# Fitting an antibody to a HicA toxin

A glutamine on one strand of the target, hydrogen-bonded to the antibody's heavy-chain loops, is the landmark of this site. The target is a bacterial HicA family toxin from a type II toxin-antitoxin system, and the binder is an antibody Fv.

Target sequence: MKLPRDLGGVELARLLCKHFGYRQVNQEGSHMILQTDAPRSHRLSVPAHPVLRPGTLNAILRAVADAKGIAKEDILRHL

Starting design: VH: QVQLVQSGSELKKPGASVKVSCKASEYSFSKMGVNWVKQAPGQGFEWMGWINTITGEPTYAQGFTGRFVFSLDTSVSTAYLQISSLKAEDTATYYCANSKNGALAYWGQGTTVTVSS VL: DVVMTQTPPSLPVNPGEPASISCRSSQSLQDGDGNNYLHWYLQKPGQSPQLLIYKASNRFSGVPDRFSGSGSGTDFTLKISWVEAEDVGVYFCSQSFEATRTFGGGTKLEIK

In silico complex, binder last:
């Protein structure tokens, strides 16, 4: 699956909270700090840029996939 | 240099309302989440919650979900704490703070609200 | 909520002596990457709190190197290798591992 070219950080953070068991626990500058507790505790920083750079987006998706034990494609299906 | 400047101390009667302001000194720091913390006289700290300055969405700690309202005016880089139906137990110093590295790194000077009959 | 238990509540010290403050949490503050979300603050008389140590062991900018933090999981320690008169005040630990932040009860450091 291709990475979306126009996805913003706020939209991604909302999707991760809605579908992947994250909650926002903090904000540090332009970064939203998300946390999940299952299957393990994982804390993730998502920039609130209007459009995420492809490298940044890919890194976030890989971090979530690793933390949740799922494929990156499982996350992309919600985008 | 990050600075958070709060409004002056207030003396109020029970049942009144108060609105505390917290102004950030730098434009980039107006995008930092604003935490509110209560310190009652002679006591420690209670975290009241925070407001996301990107989305405007508040999060309230349990115990602060009723009479307490967080809001923003992004045009002047200011966050607000409003307390309605003031009670004697609301007598405290209220701090705003920004987070860095998970810690509350930058604190306002505090605003003392005194509620007396 | 995570309960933070801080000891001692009062710590009289002579100038130049070391000081040590303990903080225990009711649950682990360590995330899956090994970061410990435990922080130390000092509130000097009449002032707002100032951050000393973040994530258990990292000194915040401008904090003298006589302050150090250690520990992991549920047990944490703040040490002052040499107490100065300017160090008087109340020290608080705090956790930000959970969404609801909580604080220890404080340790009042006084010069004997």
């Amino acid at each position: 699956m291709k990475l979306p070219r126009d996805l913003g950080g706020v939209e991604l953070a909302r999707l991760l909270c809605k579908h992947f068991g994250y909650r926002q626990v903090n904000q540090e500058g332009s970064h939203m700090i998300l946390q999940t507790d299952a299957p393990r505790s994982h804390r993730l920083s998502v920039p609130a840029h209007p459009v995420l750079r492809p490298g940044t987006l890919n890194a976030i998706l890989r971090a979530v996939a690793d933390a949740k034990g799922i494929a990156k494609e499982d996350i992309l299906r919600h985008l | 240099q990050v600075q958070l400047v709060q409004s002056g101390s207030e003396l109020k009667k029970p049942g009144a309302s108060v609105k505390v302001s917290c102004k950030a000194s730098e434009y980039s720091f107006s995008k930092m989440g604003v935490n509110w913390v209560k310190q009652a006289p002679g006591q420690g700290f209670e975290w009241m919650g925070w407001i996301n300055t990107i989305t405007g969405e508040p999060t309230y700690a349990q115990g602060f979900t009723g009479r307490f309202v967080f809001s923003l005016d992004t045009s002047v880089s200011t966050a607000y704490l409003q307390i309605s139906s003031l009670k004697a137990e609301d007598t405290a110093t209220y701090y705003c703070a920004n987070s860095k590295n998970g810690a509350l790194a930058y604190w306002g000077q505090g605003t003392t609200v005194t509620v007396s009959s | 909520d995570v309960v933070m238990t801080q000891t001692p509540p009062s710590l009289p010290v002579n100038p130049g002596e070391p000081a040590s403050i303990s903080c225990r949490s009711s649950q682990s503050l360590q995330d899956g990457d090994g970061n410990n979300y435990l922080h130390w603050y000092l509130q000097k008389p009449g002032q707002s709190p100032q951050l000393l140590i973040y994530k258990a062991s990292n000194r915040f900018s401008g904090v003298p190197d006589r302050f150090s933090g250690s520990g992991s999981g549920t047990d944490f320690t703040l040490k002052i290798s040499w107490v100065e008169a300017e160090d008087v005040g109340v020290y608080f630990c705090s956790q930000s591992f959970e969404a609801t932040r909580t604080f220890g009860g404080g340790t009042k450091l006084e010069i004997k």

All structures and binding changes here come from a computational model, and none is measured. Binder residues carry H: for the heavy chain or L: for the light chain, while target residues, such as that glutamine, Gln27, have no prefix. Numbering is sequential along each chain.

## Step 1: L:D33Q

What happens when an aspartate in CDR-L1 becomes a neutral glutamine?

Prediction: The substitution is expected to be tolerated, with no clear gain. L:Asp33 forms a salt bridge with the target's Arg40, whereas glutamine only grazes Arg43. This suggests that the bridge adds little, as is common for charge pairs exposed to water. The starting design stays.

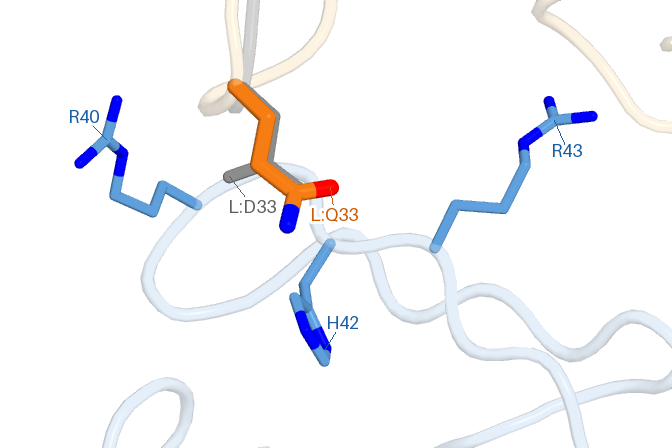
L:D33Q is shown with the old side chain in gray, the new one in orange, and the target's Arg40, His42 and Arg43 in blue. These views use one predicted model apiece and draw its polar contacts as dashes; the text follows the consensus of the predictions, so the two can differ.

## Step 2: L:E98P

How does proline fare in place of a glutamate in CDR-L3?

Prediction: Predicted affinity rises, and L:E98P is carried forward. The glutamate has a salt bridge with Arg23 but also lies near the negatively charged Asp37. Proline gives up both, rests against Gln35 and hydrogen-bonds to Arg43 through its backbone.

Elsewhere, H:Trp50 gains contact with Val25, L:Ser96 loses its backbone bond to Arg43, and L:Phe97 lets go of Gln35 and Ser41. Relief of repulsion, new packing and a stiffer loop may together outweigh the losses.

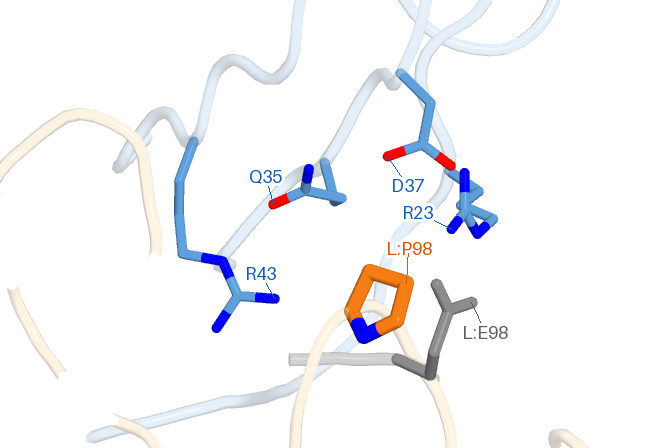
L:E98P is shown with the target's Arg23, Gln35, Asp37 and Arg43.

## Step 3: H:G33Y

What follows from replacing a CDR-H1 glycine with tyrosine?

Prediction: The substitution is predicted to destabilize the complex severely and is dropped. In the best design so far, H:Gly33 lightly touches Gln27. The tyrosine variant cannot be placed reliably on the target, so its contacts are unknown. The ring may lack room, or the loop may need glycine's backbone freedom.

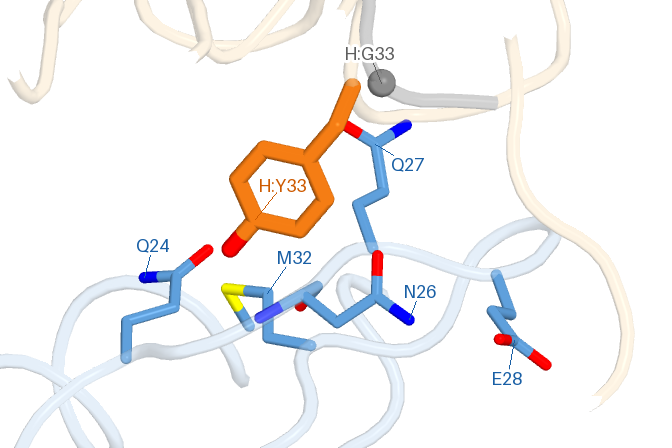
The H:G33Y variant is laid onto the earlier design's pose, beside the target's Gln24, Asn26, Gln27, Glu28 and Met32.

## Step 4: H:N52K and L:A99R

What comes of adding positive charges to both CDR-H2 and CDR-L3?

Prediction: The pair is predicted to be damaging, and neither substitution is kept. H:Lys52 retains the asparagine's hydrogen bond to Gln24 and adds packing there. L:Ala99 only brushes Arg23 and Val25, while arginine presses against Arg23, bringing like charges together.

H:Lys31 and H:Gly33 gain backbone bonds to the target's Ser30 and Gln27, respectively, and H:Ile54 loses Ala48. Repulsion from Arg23 is a plausible cause, but the two substitutions cannot be judged separately.

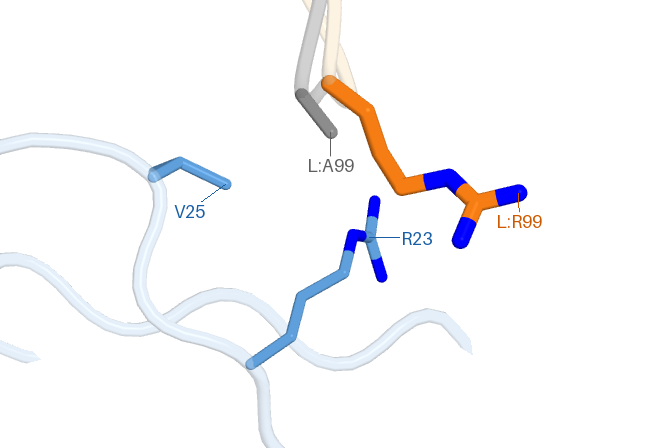
L:A99R appears beside the target's Arg23 and Val25.

## Step 5: L:A99V

How does valine compare with alanine at this CDR-L3 position?

Prediction: Predicted affinity falls, so alanine stays. Valine turns faint contacts with Arg23 and Val25 into firmer packing against Val25, which does not explain the loss. Its branched side chain may suit the loop poorly.

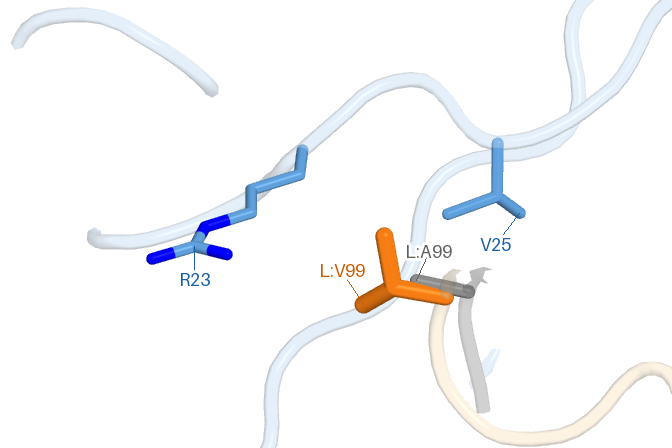
L:A99V is drawn with the target's Arg23 and Val25.

## Step 6: L:P98A

What if the new CDR-L3 proline becomes alanine?

Prediction: This is predicted to be harmful, and proline remains. Alanine loses the Gln35 packing and the backbone bond to Arg43, and scarcely reaches Arg23. The contacts that L:Ser96 and L:Phe97 lose in step 2 return, while H:Ser99 loses its bond to Glu28. Since alanine is also uncharged, proline's ring seems to offer something beyond removing a charge.

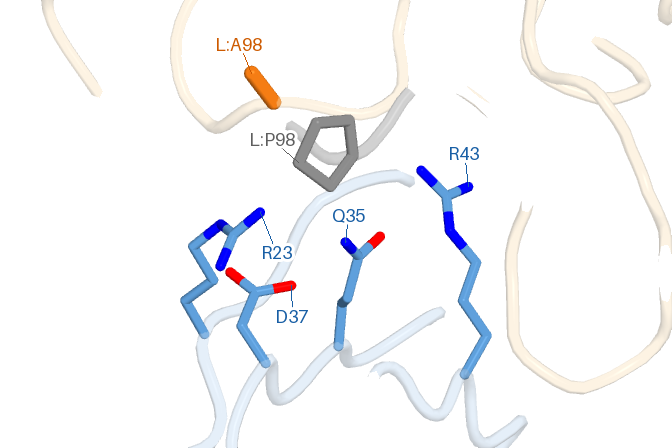
L:P98A is shown among the target's Arg23, Gln35, Asp37 and Arg43.

## Step 7: H:N52V and L:R101N

How do a valine in CDR-H2 and an asparagine in CDR-L3 fare together?

Prediction: They are predicted to destabilize the complex, and both are set aside. H:Val52 lies against Gln24 but cannot make the asparagine's hydrogen bond. L:Arg101 skims Asn26, whereas its shorter replacement has no lasting contact with the target. The bond from H:Ser99 to Glu28 also disappears. This step alone cannot show which substitution is responsible.

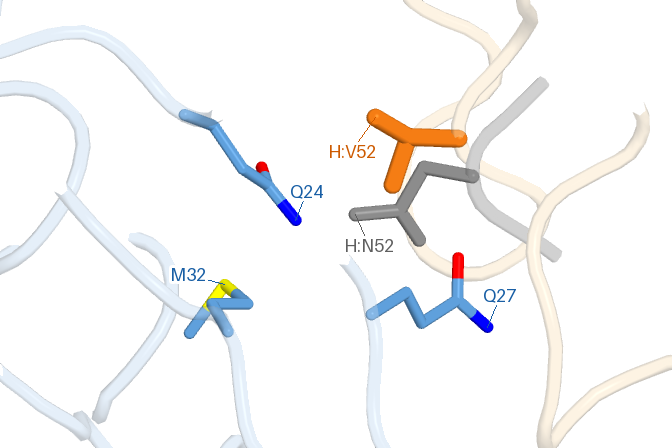
H:N52V appears with the target's Gln24, Gln27 and Met32.

## Step 8: H:T55I

What does isoleucine do in place of a CDR-H2 threonine?

Prediction: Predicted affinity is about unchanged, and the best design so far stands. Threonine just reaches Val10 on a target helix, and isoleucine settles against it. The hydrophobic pairing is chemically reasonable but apparently adds little.

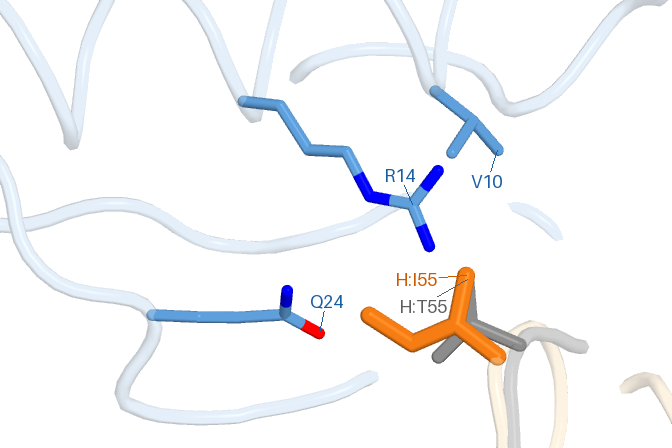
H:T55I is drawn with the target's Val10, Arg14 and Gln24.

## Step 9: H:G33F

What happens with phenylalanine in place of the CDR-H1 glycine?

Prediction: Predicted affinity falls sharply, so glycine stays. Its light contact with Gln27 gives way to a complex whose arrangement is uncertain. Phenylalanine lacks tyrosine's hydroxyl, so the shared problem is probably bulk or the loss of glycine's flexibility.

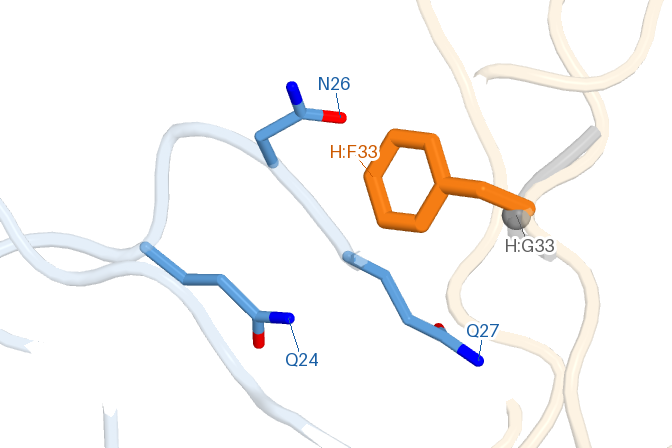
H:G33F is shown beside the target's Gln24, Asn26 and Gln27.

## Step 10: L:R101N

What does shortening the CDR-L3 arginine to asparagine do on its own?

Prediction: It is predicted to be damaging and is not kept. As in step 7, the faint Asn26 contact vanishes along with the bond from H:Ser99 to Glu28. This substitution could therefore account for that earlier decline, leaving the effect of H:N52V unresolved.

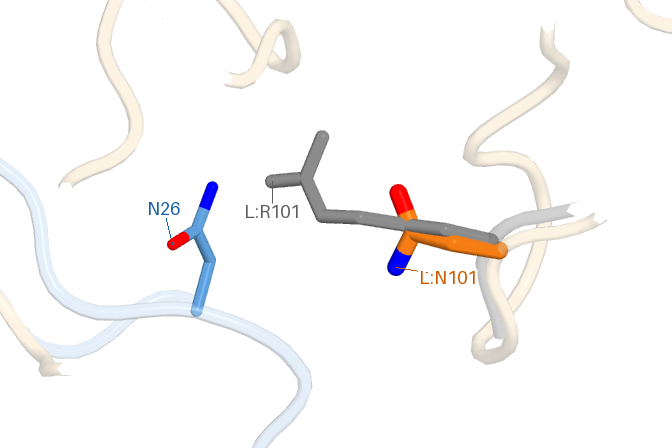
L:R101N appears with the target's Asn26.

## Step 11: L:R101K

How does lysine, which keeps the positive charge, fare at the same position?

Prediction: Lysine is predicted to be harmful, and arginine is retained. A glancing contact with Asn26 becomes an equally faint one with Val25, which explains little. With asparagine and lysine both falling short, arginine's length or flat guanidinium group may help organize the neighboring loops.

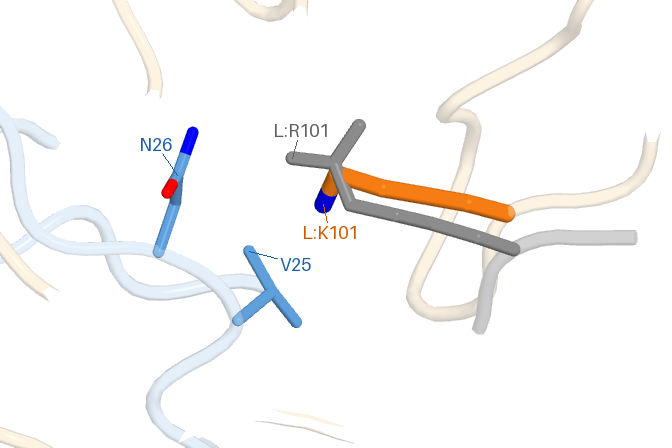
L:R101K is drawn with the target's Val25 and Asn26.

## Step 12: H:G102F and L:A99H

What comes of placing aromatic rings in both CDR-H3 and CDR-L3?

Prediction: The pair is predicted to stabilize the complex, and both join the best design so far. H:Phe102 keeps glycine's backbone bond to Glu28 and adds packing against Asn26, Glu28 and Ile33. Where alanine only brushes Arg23 and Val25, L:His99 hydrogen-bonds to Arg23 and Asp37 and nestles against them and Gln35. H:Ser99 loses its bond to Glu28.

Phenylalanine appears to fill unused space, while histidine, able to donate and accept hydrogen bonds, suits a patch of mixed charge. Neither is tried alone, so the credit belongs to the pair.

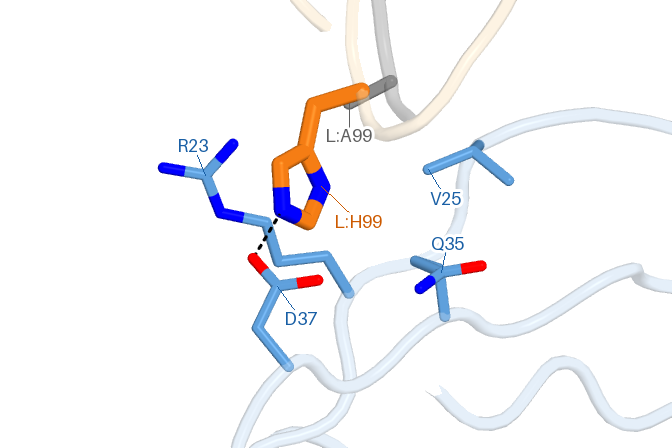
L:A99H is shown among the target's Arg23, Val25, Gln35 and Asp37.

## Step 13: H:G33Y

How does tyrosine fare at the CDR-H1 glycine in this updated design?

Prediction: It is predicted to be highly damaging and is dropped. Glycine still grazes Gln27, and the tyrosine variant again has no dependable placement. The changes in the other loops do not seem to relax the restriction here.

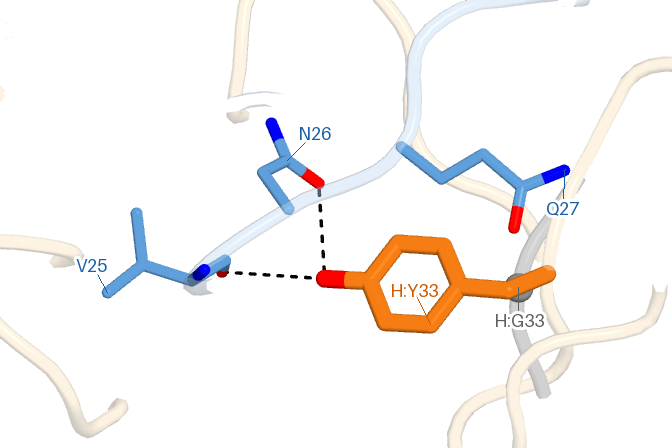
H:G33Y appears beside the target's Val25, Asn26 and Gln27.

## Step 14: L:F97Y

What is the effect of adding a hydroxyl to the CDR-L3 phenylalanine?

Prediction: The substitution is predicted to be harmless but no real improvement, so phenylalanine stays. Both rings lie against Arg43, and tyrosine adds a hydrogen bond to Ser41. That bond may merely repay the cost of taking the hydroxyl out of water.

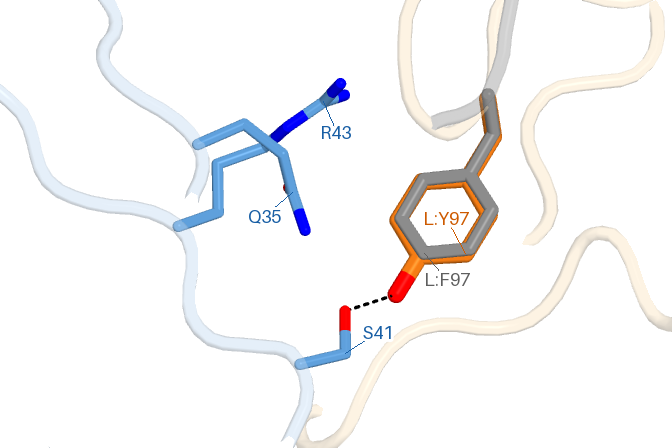
L:F97Y is drawn with the target's Gln35, Ser41 and Arg43.

## Step 15: H:S99L

What if a small polar serine in CDR-H3 becomes leucine?

Prediction: Modelled affinity falls, and serine is retained. Leucine trades a hydrogen bond to Asn26 for packing against Asn26 and Glu28.

Nearby contacts shift as well. H:Lys31 moves its backbone bond from Gly29 to Gln27, H:Ser30 loses Gln27, and H:Ile54 leaves the target's Ser30. New hydrogen bonds join H:Asn35 to Asn26 and H:Trp50 to the Val25 backbone. The larger side chain seems to push the interface into a less favorable fit.

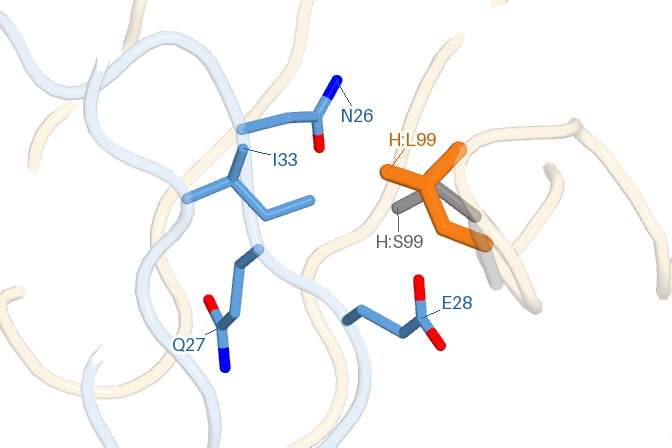
H:S99L is shown with the old binder laid onto the new pose, near the target's Asn26, Gln27, Glu28 and Ile33.

## Step 16: H:T53L

How does leucine compare with threonine at this CDR-H2 position?

Prediction: Leucine is predicted to destabilize the complex and is not kept. Threonine bonds to Gln27 through both backbone and hydroxyl, and leucine preserves only the backbone bond. H:Gly33 gains a backbone bond to Gln27, H:Phe102 shifts packing from Glu28 to Arg43, and L:His99 loses its bond to Arg23. The missing hydroxyl is the simplest likely cause.

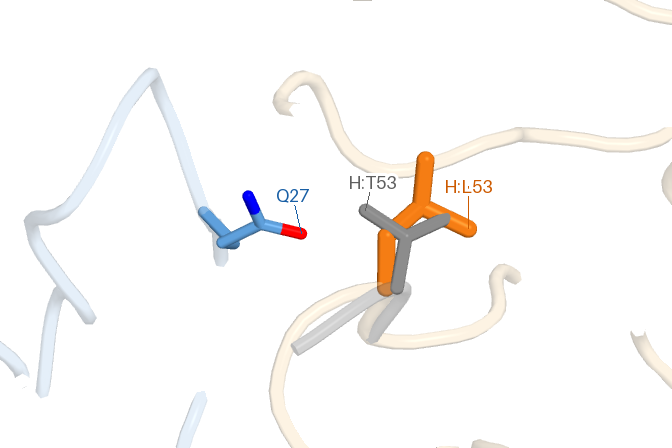
H:T53L appears with the target's Gln27.

## Step 17: H:N52M

What happens when methionine replaces the CDR-H2 asparagine?

Prediction: The substitution is predicted to be advantageous and is carried forward. Methionine gives up the hydrogen bond to Gln24 and instead packs against Gln24 and Met32, while H:Phe102 gains contact with Arg43. A long, flexible, nonpolar chain may be what suits Met32. Neither lysine nor valine makes that contact, though each is tried only alongside another substitution.

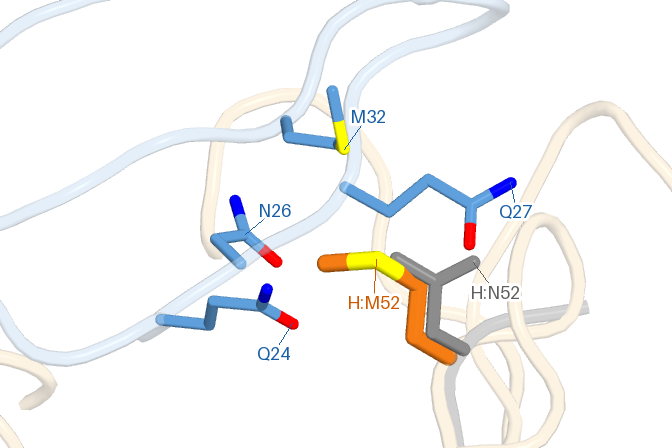
H:N52M is drawn with the target's Gln24, Asn26, Gln27 and Met32.

## The resulting design

The best design overall combines H:N52M, H:G102F, L:E98P and L:A99H. Its predicted affinity is far above that of the starting design, and its interface is modelled with confidence.

Final design: VH: QVQLVQSGSELKKPGASVKVSCKASEYSFSKMGVNWVKQAPGQGFEWMGWIMTITGEPTYAQGFTGRFVFSLDTSVSTAYLQISSLKAEDTATYYCANSKNFALAYWGQGTTVTVSS VL: DVVMTQTPPSLPVNPGEPASISCRSSQSLQDGDGNNYLHWYLQKPGQSPQLLIYKASNRFSGVPDRFSGSGSGTDFTLKISWVEAEDVGVYFCSQSFPHTRTFGGGTKLEIK

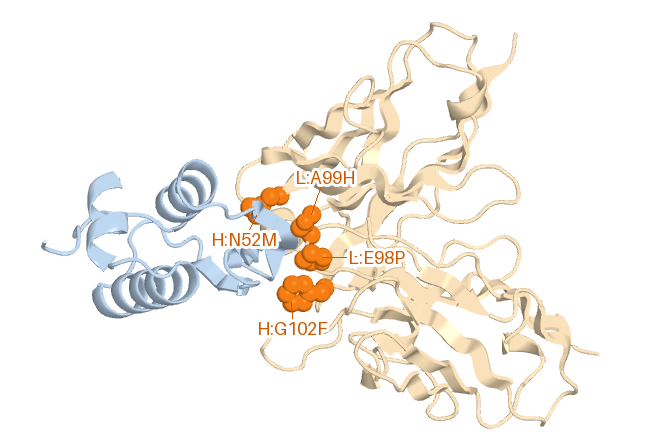
The whole final complex is shown with the target in pale blue, the binder in pale orange, and the side chains that differ from the start as orange spheres.

## What does this target want from a binder?

Around Asn26 and Gln27, the predictions favor small residues: glycine at H:33 and hydrogen-bonding hydroxyls at H:Thr53 and H:Ser99. Backbone bonds from CDR-H1 and CDR-H3 hold the stretch from Gln27 to Gly29.

Larger nonpolar side chains are favored around that polar center. H:Trp50 lies along Gln24 to Gln27, H:Met52 reaches Met32, and H:Ile54 covers Gln27, Ser30 and Ala48. Nearby, H:Glu57 forms a salt bridge with Arg14.

On the light-chain side, the modelled interface sets the rings of L:Tyr37 and L:Phe97 against Arg43 and prefers proline at L:98. L:His99, bridging Arg23 and Asp37, is favored jointly with H:Phe102, which meets Asn26, Ile33 and Arg43.

The predictions argue most strongly against aromatic rings at H:33. They also disfavor leucine at H:53 or H:99, valine at L:99, asparagine or lysine at L:101, and possibly a positive charge beside Arg23. An added contact at H:55 or L:97 leaves predicted affinity about level, so a new contact is best judged together with what it costs.